Biochemist: The target is ATP synthase subunit delta from bacteria, and the binder is a 75-residue minibinder.
Target sequence: MNTELQGIASKYAEAVLDLAVSARQEEQMLNELKLIADVIASDRDMTIIINHPSIDSTEKKRFLSSLFQGKISELADNLIGLLADKRRLNLIPFIESNYRELLNQRKNILSASLSCSEPLADSAIANIKAQLAEHLGKTLELEVKVDPSLIGGLVLKMGDQVIDGSLKGQLRSLEKTLLSV
Starting binder sequence, the first parent sequence: SRLMSPEELDRLIARLREYGRESKGPDSQAAVERIIDIIRRHRYDYEEEEYPEEFGEEDEEELEAFRRRQRRRNR
Structures and outcomes here are all computed, not measured: each change in binding reflects how a structure prediction model rates that variant's interface, and whether any design really binds is unknown. Trial 1 makes I39->R/Y44->H/E48->R in the binder. What do the old residues touch, and what happens?

Structural biologist: I39, on the binder's helix 2, packs against the target's I55. Y44, in the loop that follows, rests on the target's H52 and P53, while E48 only grazes N51. With all three substitutions, the binder is far less likely to bind, by the model, so the parent sequence stays unchanged. The model finds no placement it trusts, so there are no new contacts to read. A charged arginine in place of I39 probably suits the nonpolar I55 poorly, but the trial cannot separate the three effects.

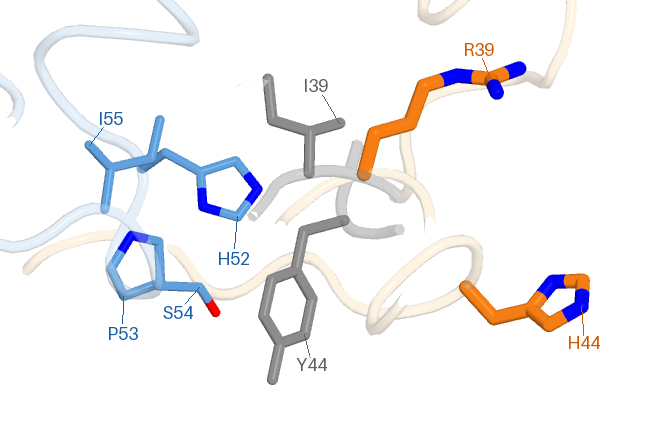
Close-up of I39->R and Y44->H near the target's H52, P53, S54 and I55, with the old side chains gray, the new ones orange and the target's residues blue. Only one of the repeated predictions is pictured each time, with dashes for its possible hydrogen bonds; the text counts only contacts that most of the models share.

Biochemist: Trial 2 is I38->M/D59->V. What are those two residues doing beforehand?

Structural biologist: I38 sits on helix 2 and packs on the target's S54 and I55. D59, on helix 3, forms salt bridges with the target's K86 and R88. By the model, the double variant is less likely to bind than the parent sequence, and neither substitution is kept. Again there is no trustworthy pose. Valine cannot pair with K86 or R88, which may account for part of the loss; the methionine's share is unknown.

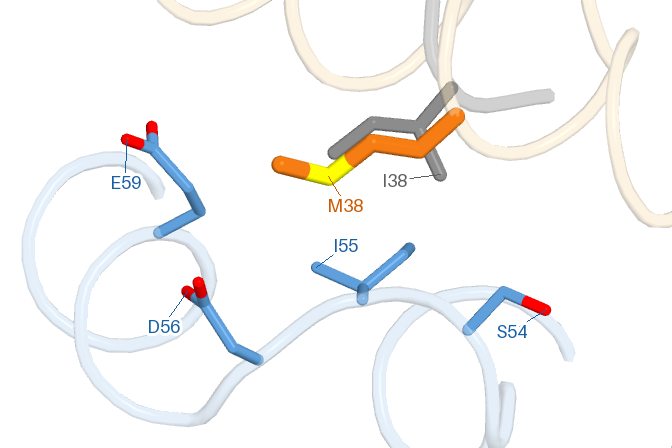
Close-up of I38->M near the target's S54, I55, D56 and E59.

Biochemist: Trial 3 moves to helix 1, with R15->V/L16->M. What is at stake there?

Structural biologist: R15 makes a salt bridge with the target's D43 and packs on D45. Its neighbour L16 packs on I49 and F63. The model rates this pair less likely to bind, and the parent sequence stands. It gives no reliable placement for the new side chains. Losing the positive charge opposite two acids is a plausible cause, though L16 changes at the same time.

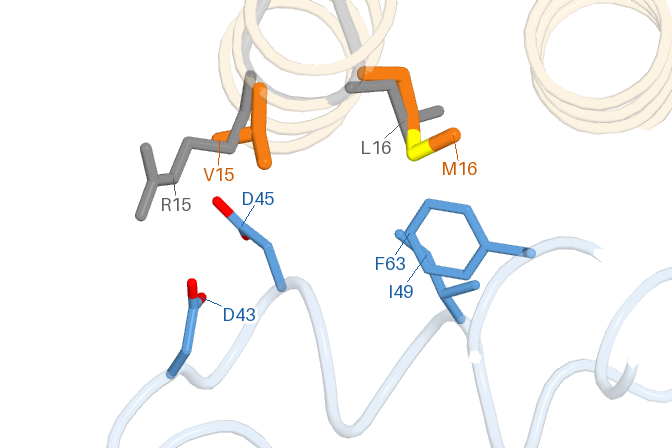
Close-up of L16->M and R15->V near the target's D43, D45, I49 and F63.

Biochemist: Trial 4 changes R15 alone, to leucine. Does that help sort out the two positions?

Structural biologist: It does, because L16 now keeps its contacts with I49 and F63, and only R15's contacts with D43 and D45 are at risk. R15->L on its own is less likely to bind, by the model, and is not carried forward. The pose is too uncertain to show what leucine touches. Since valine and leucine both lack a charge, the likely reason is the lost attraction to the target's acids. What L16->M does remains open.

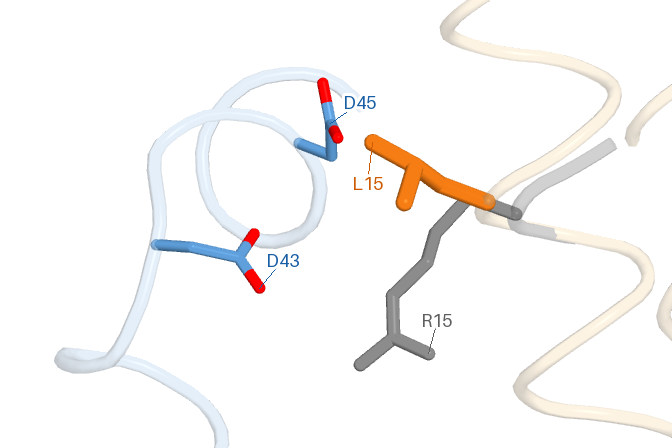
Close-up of R15->L near the target's D43 and D45.

Biochemist: Trial 5 is E47->V/R71->P, one in a loop and one near the end of helix 3. What do they contact?

Structural biologist: E47 has no lasting contact with the target. R71 packs on the target's L19 and hydrogen-bonds to S22. The double variant is about as likely to bind as the parent sequence, by the model, so the parent sequence is retained. V47 now packs on the target's I48, a natural partner for a nonpolar side chain, and P71 packs on E74. Elsewhere, contacts from A31, R34 and I39 disappear while others form through Y19, P52 and E53. Gains and losses may simply offset each other.

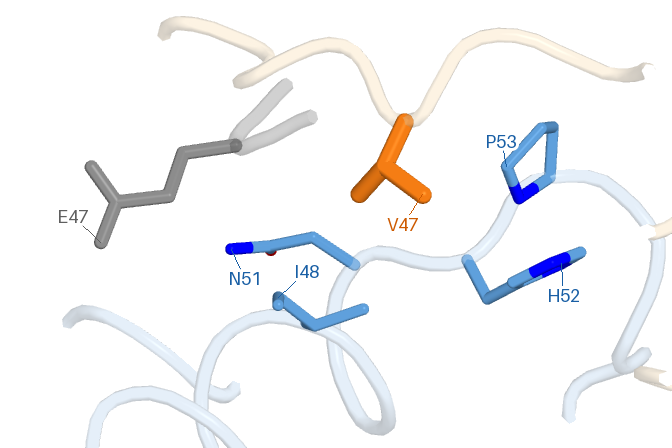
Close-up of E47->V near the target's I48, N51, H52 and P53, with the old binder laid onto the new pose.

Biochemist: In trial 6, L12->Q/R34->A, what does each original side chain contribute?

Structural biologist: L12, on helix 1, packs on the target's D45 and I49. R34, on helix 2, packs on E59 and forms a salt bridge with it. Making both substitutions leaves the binder far less likely to bind, by the model, and the parent sequence is kept. No confident contacts emerge. Glutamine is more polar than leucine, and alanine cannot pair with E59; either loss could matter, and the trial does not say which dominates.

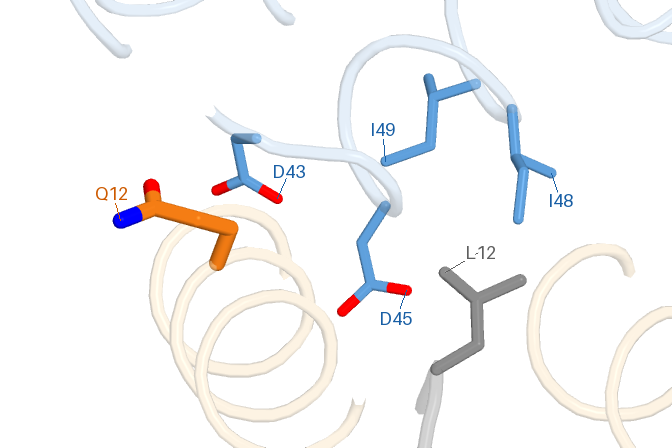
Close-up of L12->Q near the target's D43, D45, I48 and I49, with the variant laid onto the earlier design's pose.

Biochemist: Trial 7 replaces a loop proline, P26->V. Is P26 part of the interface?

Structural biologist: Only at its edge, where it brushes the target's Q69. The model sees essentially no change in the likelihood of binding, and P26 remains. V26 gains a hydrogen bond from its backbone to Q69, yet that adds little, perhaps because the position is so peripheral.

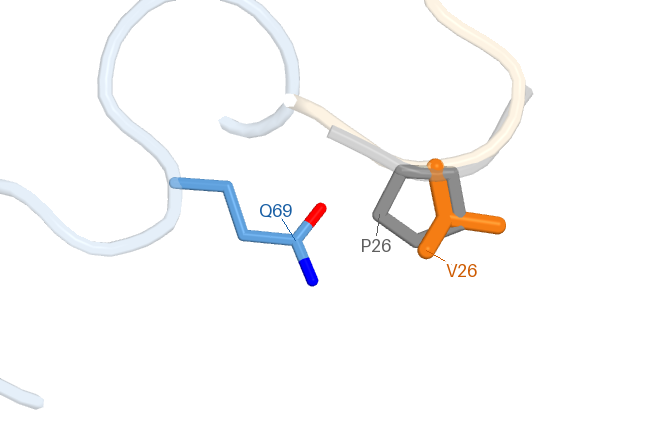
Close-up of P26->V near the target's Q69.

Biochemist: Trial 8 is H42->D, in the loop after helix 2. What does the histidine do, and what does aspartate do instead?

Structural biologist: H42 packs on the target's S54. With aspartate there, the binder is far more likely to bind, by the model, so H42->D joins the parent sequence. D42 packs on both H52 and S54, its side chain hydrogen-bonds to S54, and its backbone hydrogen-bonds to H52. Nearby, Y46 now packs on H52 and E48 hydrogen-bonds to N90, although L12 loses its contact with I49. A small, polar acid probably suits this polar corner of the target.

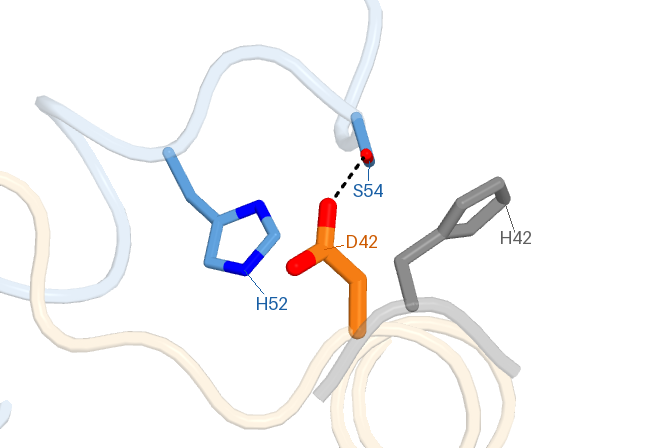
Close-up of H42->D near the target's H52 and S54.

Biochemist: Trial 9 starts from that sequence and makes L16->E/D42->K/F66->M. What contacts are being replaced?

Structural biologist: L16 packs on the target's I49 and F63, and D42 has the H52 and S54 contacts just described. F66, on helix 3, fills a pocket formed by L19, L75, N78, L79 and L82. The triple variant is far less likely to bind, by the model, and none of it is kept. No dependable pose comes back. Glutamate brings a charge to a nonpolar site and lysine reverses the charge at 42, so several causes are plausible and none is isolated.

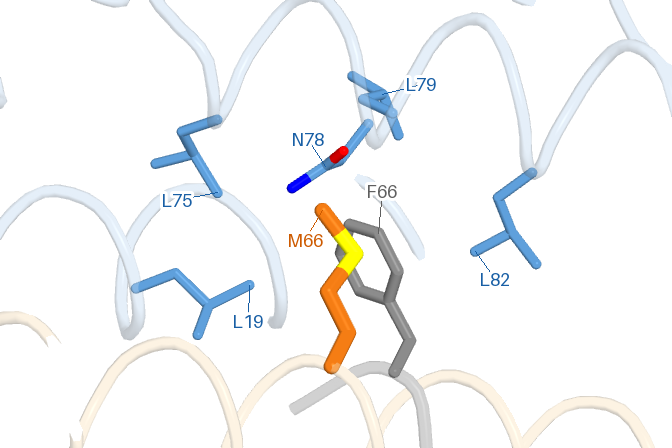
Close-up of F66->M near the target's L19, L75, N78, L79 and L82.

Biochemist: Trial 10 returns to F66, with A31->E/P52->N/F66->N. What do the other two touch?

Structural biologist: A31, on helix 2, packs on the target's R62, and P52, in a loop, packs on M1. By the model, this combination is less likely to bind, leaving the parent sequence as it is. This time the contacts are visible. N66 only grazes L19, N52 has no stable partner, and E31 still packs on R62 but lies near the like-charged E59. The clearest loss is at F66, where a small polar side chain likely fits a greasy pocket badly, though the other two substitutions may contribute.

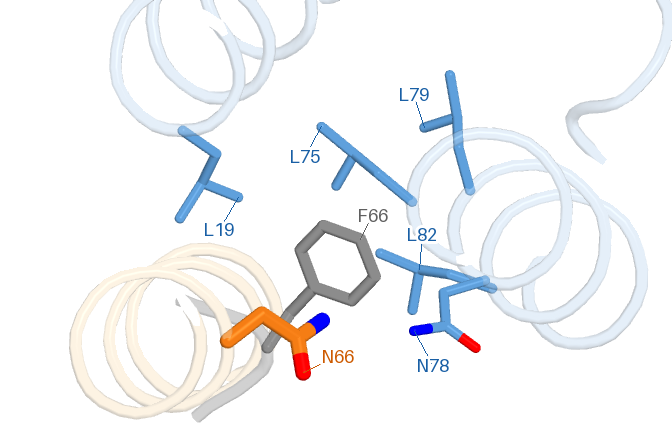
Close-up of F66->N near the target's L19, L75, N78, L79 and L82.

Biochemist: Trial 11 is E49->P, in the long loop. Does E49 hold anything?

Structural biologist: Nothing steady on the target. The substitution leaves binding about as likely, by the model, and E49 stays. P49 skims N51 and N90, Y51 picks up packing on L5, and E48 loses its hydrogen bond to N90. These small exchanges plausibly balance out.

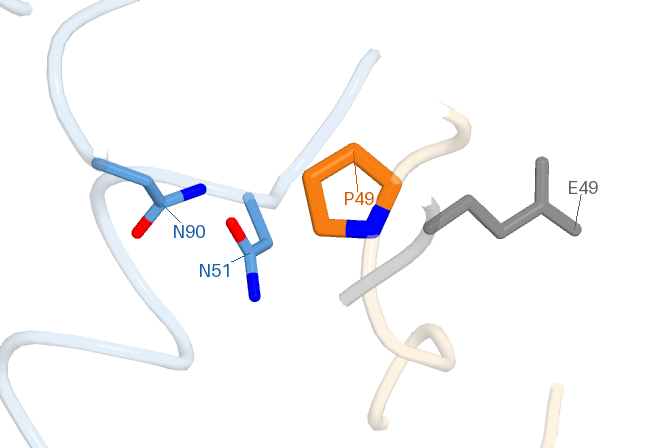
Close-up of E49->P near the target's N51 and N90.

Biochemist: Trial 12 changes three loop positions, D45->E/E48->P/E54->N. What is the starting point for each?

Structural biologist: D45 forms a salt bridge with the target's R44 and packs on I48. E48 packs on N90 and hydrogen-bonds to it. E54 lies near E4, a like charge. Together the substitutions make the binder more likely to bind, by the model, and all three enter the parent sequence. E45 preserves its predecessor's contacts, P48 packs on N51 instead of N90, and N54 lightly touches I8. Further away, the binder's E8 gains a salt bridge with R44 and M4 packs on I48. Removing the repulsion near E4 may help, but the credit belongs to the set.

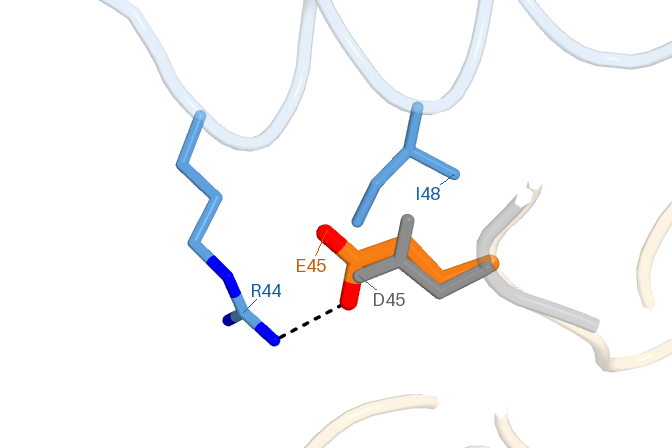
Close-up of D45->E near the target's R44 and I48.

Biochemist: Trial 13 is P26->I/Y51->H. How involved is Y51?

Structural biologist: Heavily: it packs on the target's L5, R88, N90 and L91 and hydrogen-bonds to N90. P26 has no steady contact. Even so, the model rates the variant about as likely to bind, and the parent sequence is unchanged. H51 loses all those contacts and I26 just grazes Q69. New contacts from A31, P52 and E53 might compensate, but the contacts do not fully explain the result.

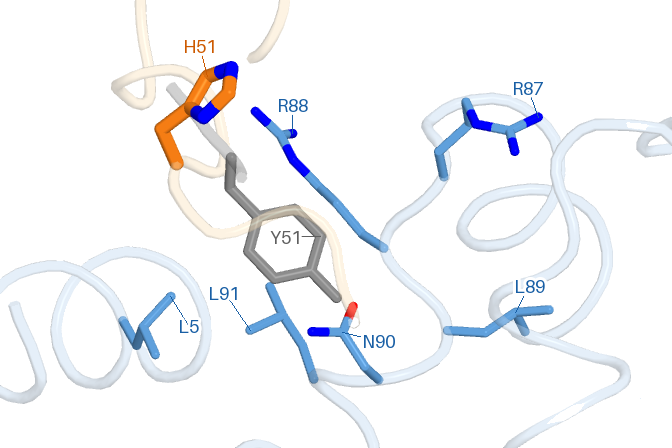
Close-up of Y51->H near the target's L5, R87, R88, L89, N90 and L91.

Biochemist: Trial 14 takes R73->H, near the end of helix 3. What does the arginine provide?

Structural biologist: It packs on the target's E74, forms a salt bridge with it, and hydrogen-bonds to N78. Swapping in histidine makes no real difference to the likelihood of binding, by the model, so R73 remains. H73 still packs on E74 but loses the other two interactions, and E8 loses its salt bridge with R44. The retained packing may be enough; the contacts alone do not settle it.

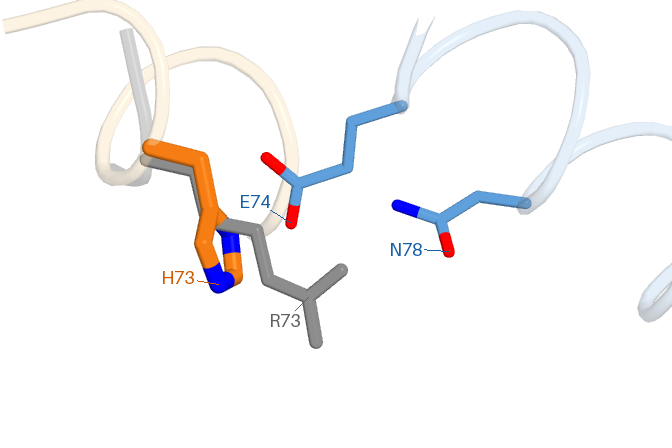
Close-up of R73->H near the target's E74 and N78.

Biochemist: Trial 15 is A31->I/F55->L. One side chain grows and the other shrinks, so what do they meet?

Structural biologist: A31 now barely reaches the target's R62, while F55 packs on I8, K11 and Y12. The pair is more likely to bind, by the model, and both substitutions are carried forward. I31 packs on E59, R62 and F63, and L55 keeps all three of F55's partners. The larger nonpolar side chain at 31 probably helps by covering more of the target, but the two effects are not separated.

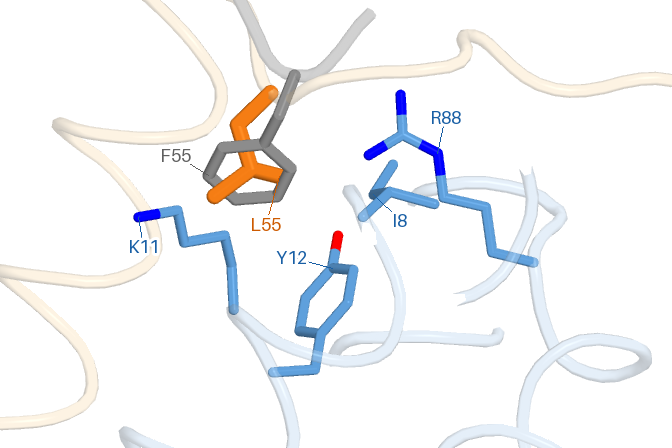
Close-up of F55->L near the target's I8, K11, Y12 and R88.

Biochemist: Trial 16 makes I35->V/D42->R/L63->M on that sequence. What are the existing contacts?

Structural biologist: I35 packs on the target's I55 and F63, and L63 packs on Y12 and A15. D42 packs on H52, with hydrogen bonds to H52 from its backbone and to S54. The triple variant is far less likely to bind, by the model, so the parent sequence holds. There is no confident pose to inspect. The charge reversal at 42 is a reasonable suspect, though the trial does not isolate it.

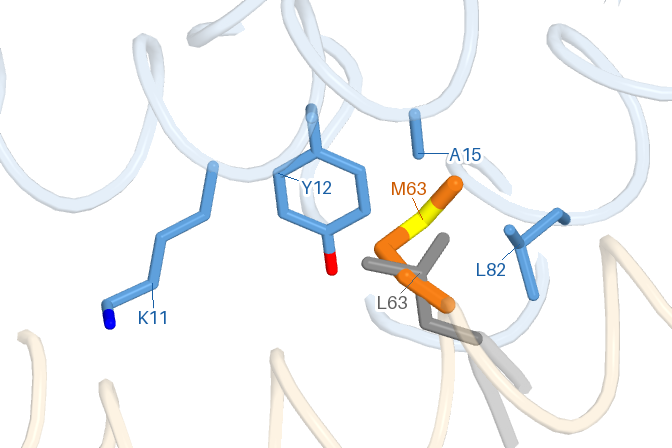
Close-up of L63->M near the target's K11, Y12, A15 and L82.

Biochemist: That is the last trial. Which sequence comes out best?

Structural biologist: The one from trial 15, carrying H42->D, D45->E, E48->P, E54->N, A31->I and F55->L. It is far more likely to bind than the starting design, by the model.
Final binder sequence: SRLMSPEELDRLIARLREYGRESKGPDSQAIVERIIDIIRRDRYEYEPEEYPENLGEEDEEELEAFRRRQRRRNR

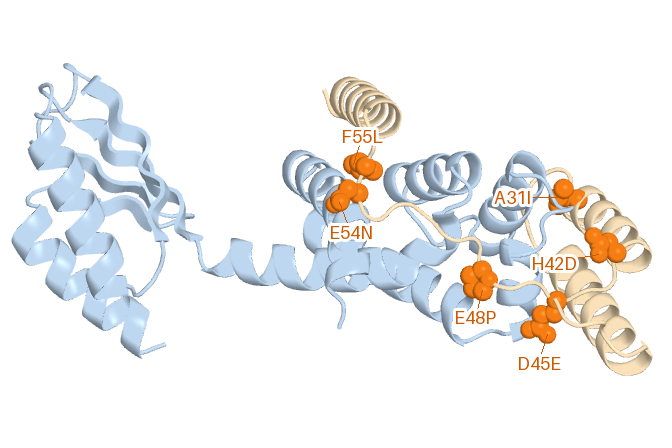
The whole final complex, with the target pale blue, the binder pale orange and the side chains that differ from the start shown as orange spheres.

Biochemist: So what does this target want from a binder?

Structural biologist: The predictions favor a nonpolar core with matched charges around it. In the final model, L12, L16, I31, I35 and I38 cover the target's first patch, around I49, I55 and F63, while L55, L63 and F66 cover a second, from I8 and Y12 to L82. Polar or charged replacements at 12, 16, 39 and 66 appear only in variants predicted to do worse, always alongside other changes, so they are best avoided without being singly blamed.

Biochemist: And the charged positions?

Structural biologist: R15 has the clearest evidence: keep a positive charge facing D43 and D45, since leucine alone lowers predicted binding. Aspartate at 42 is the clearest gain. Lysine and arginine there occur only in losing combinations, so a positive charge looks unwise. Keeping R34 opposite E59 and D59 opposite K86 and R88 is sensible, though less firmly shown. Positions 26, 49 and 73 tolerate the substitutions tried, and Y51 may too, so they are lower priorities. Throughout, a contact count is a weak guide: losing Y51's many contacts changes little, while one small acid at 42 changes a great deal.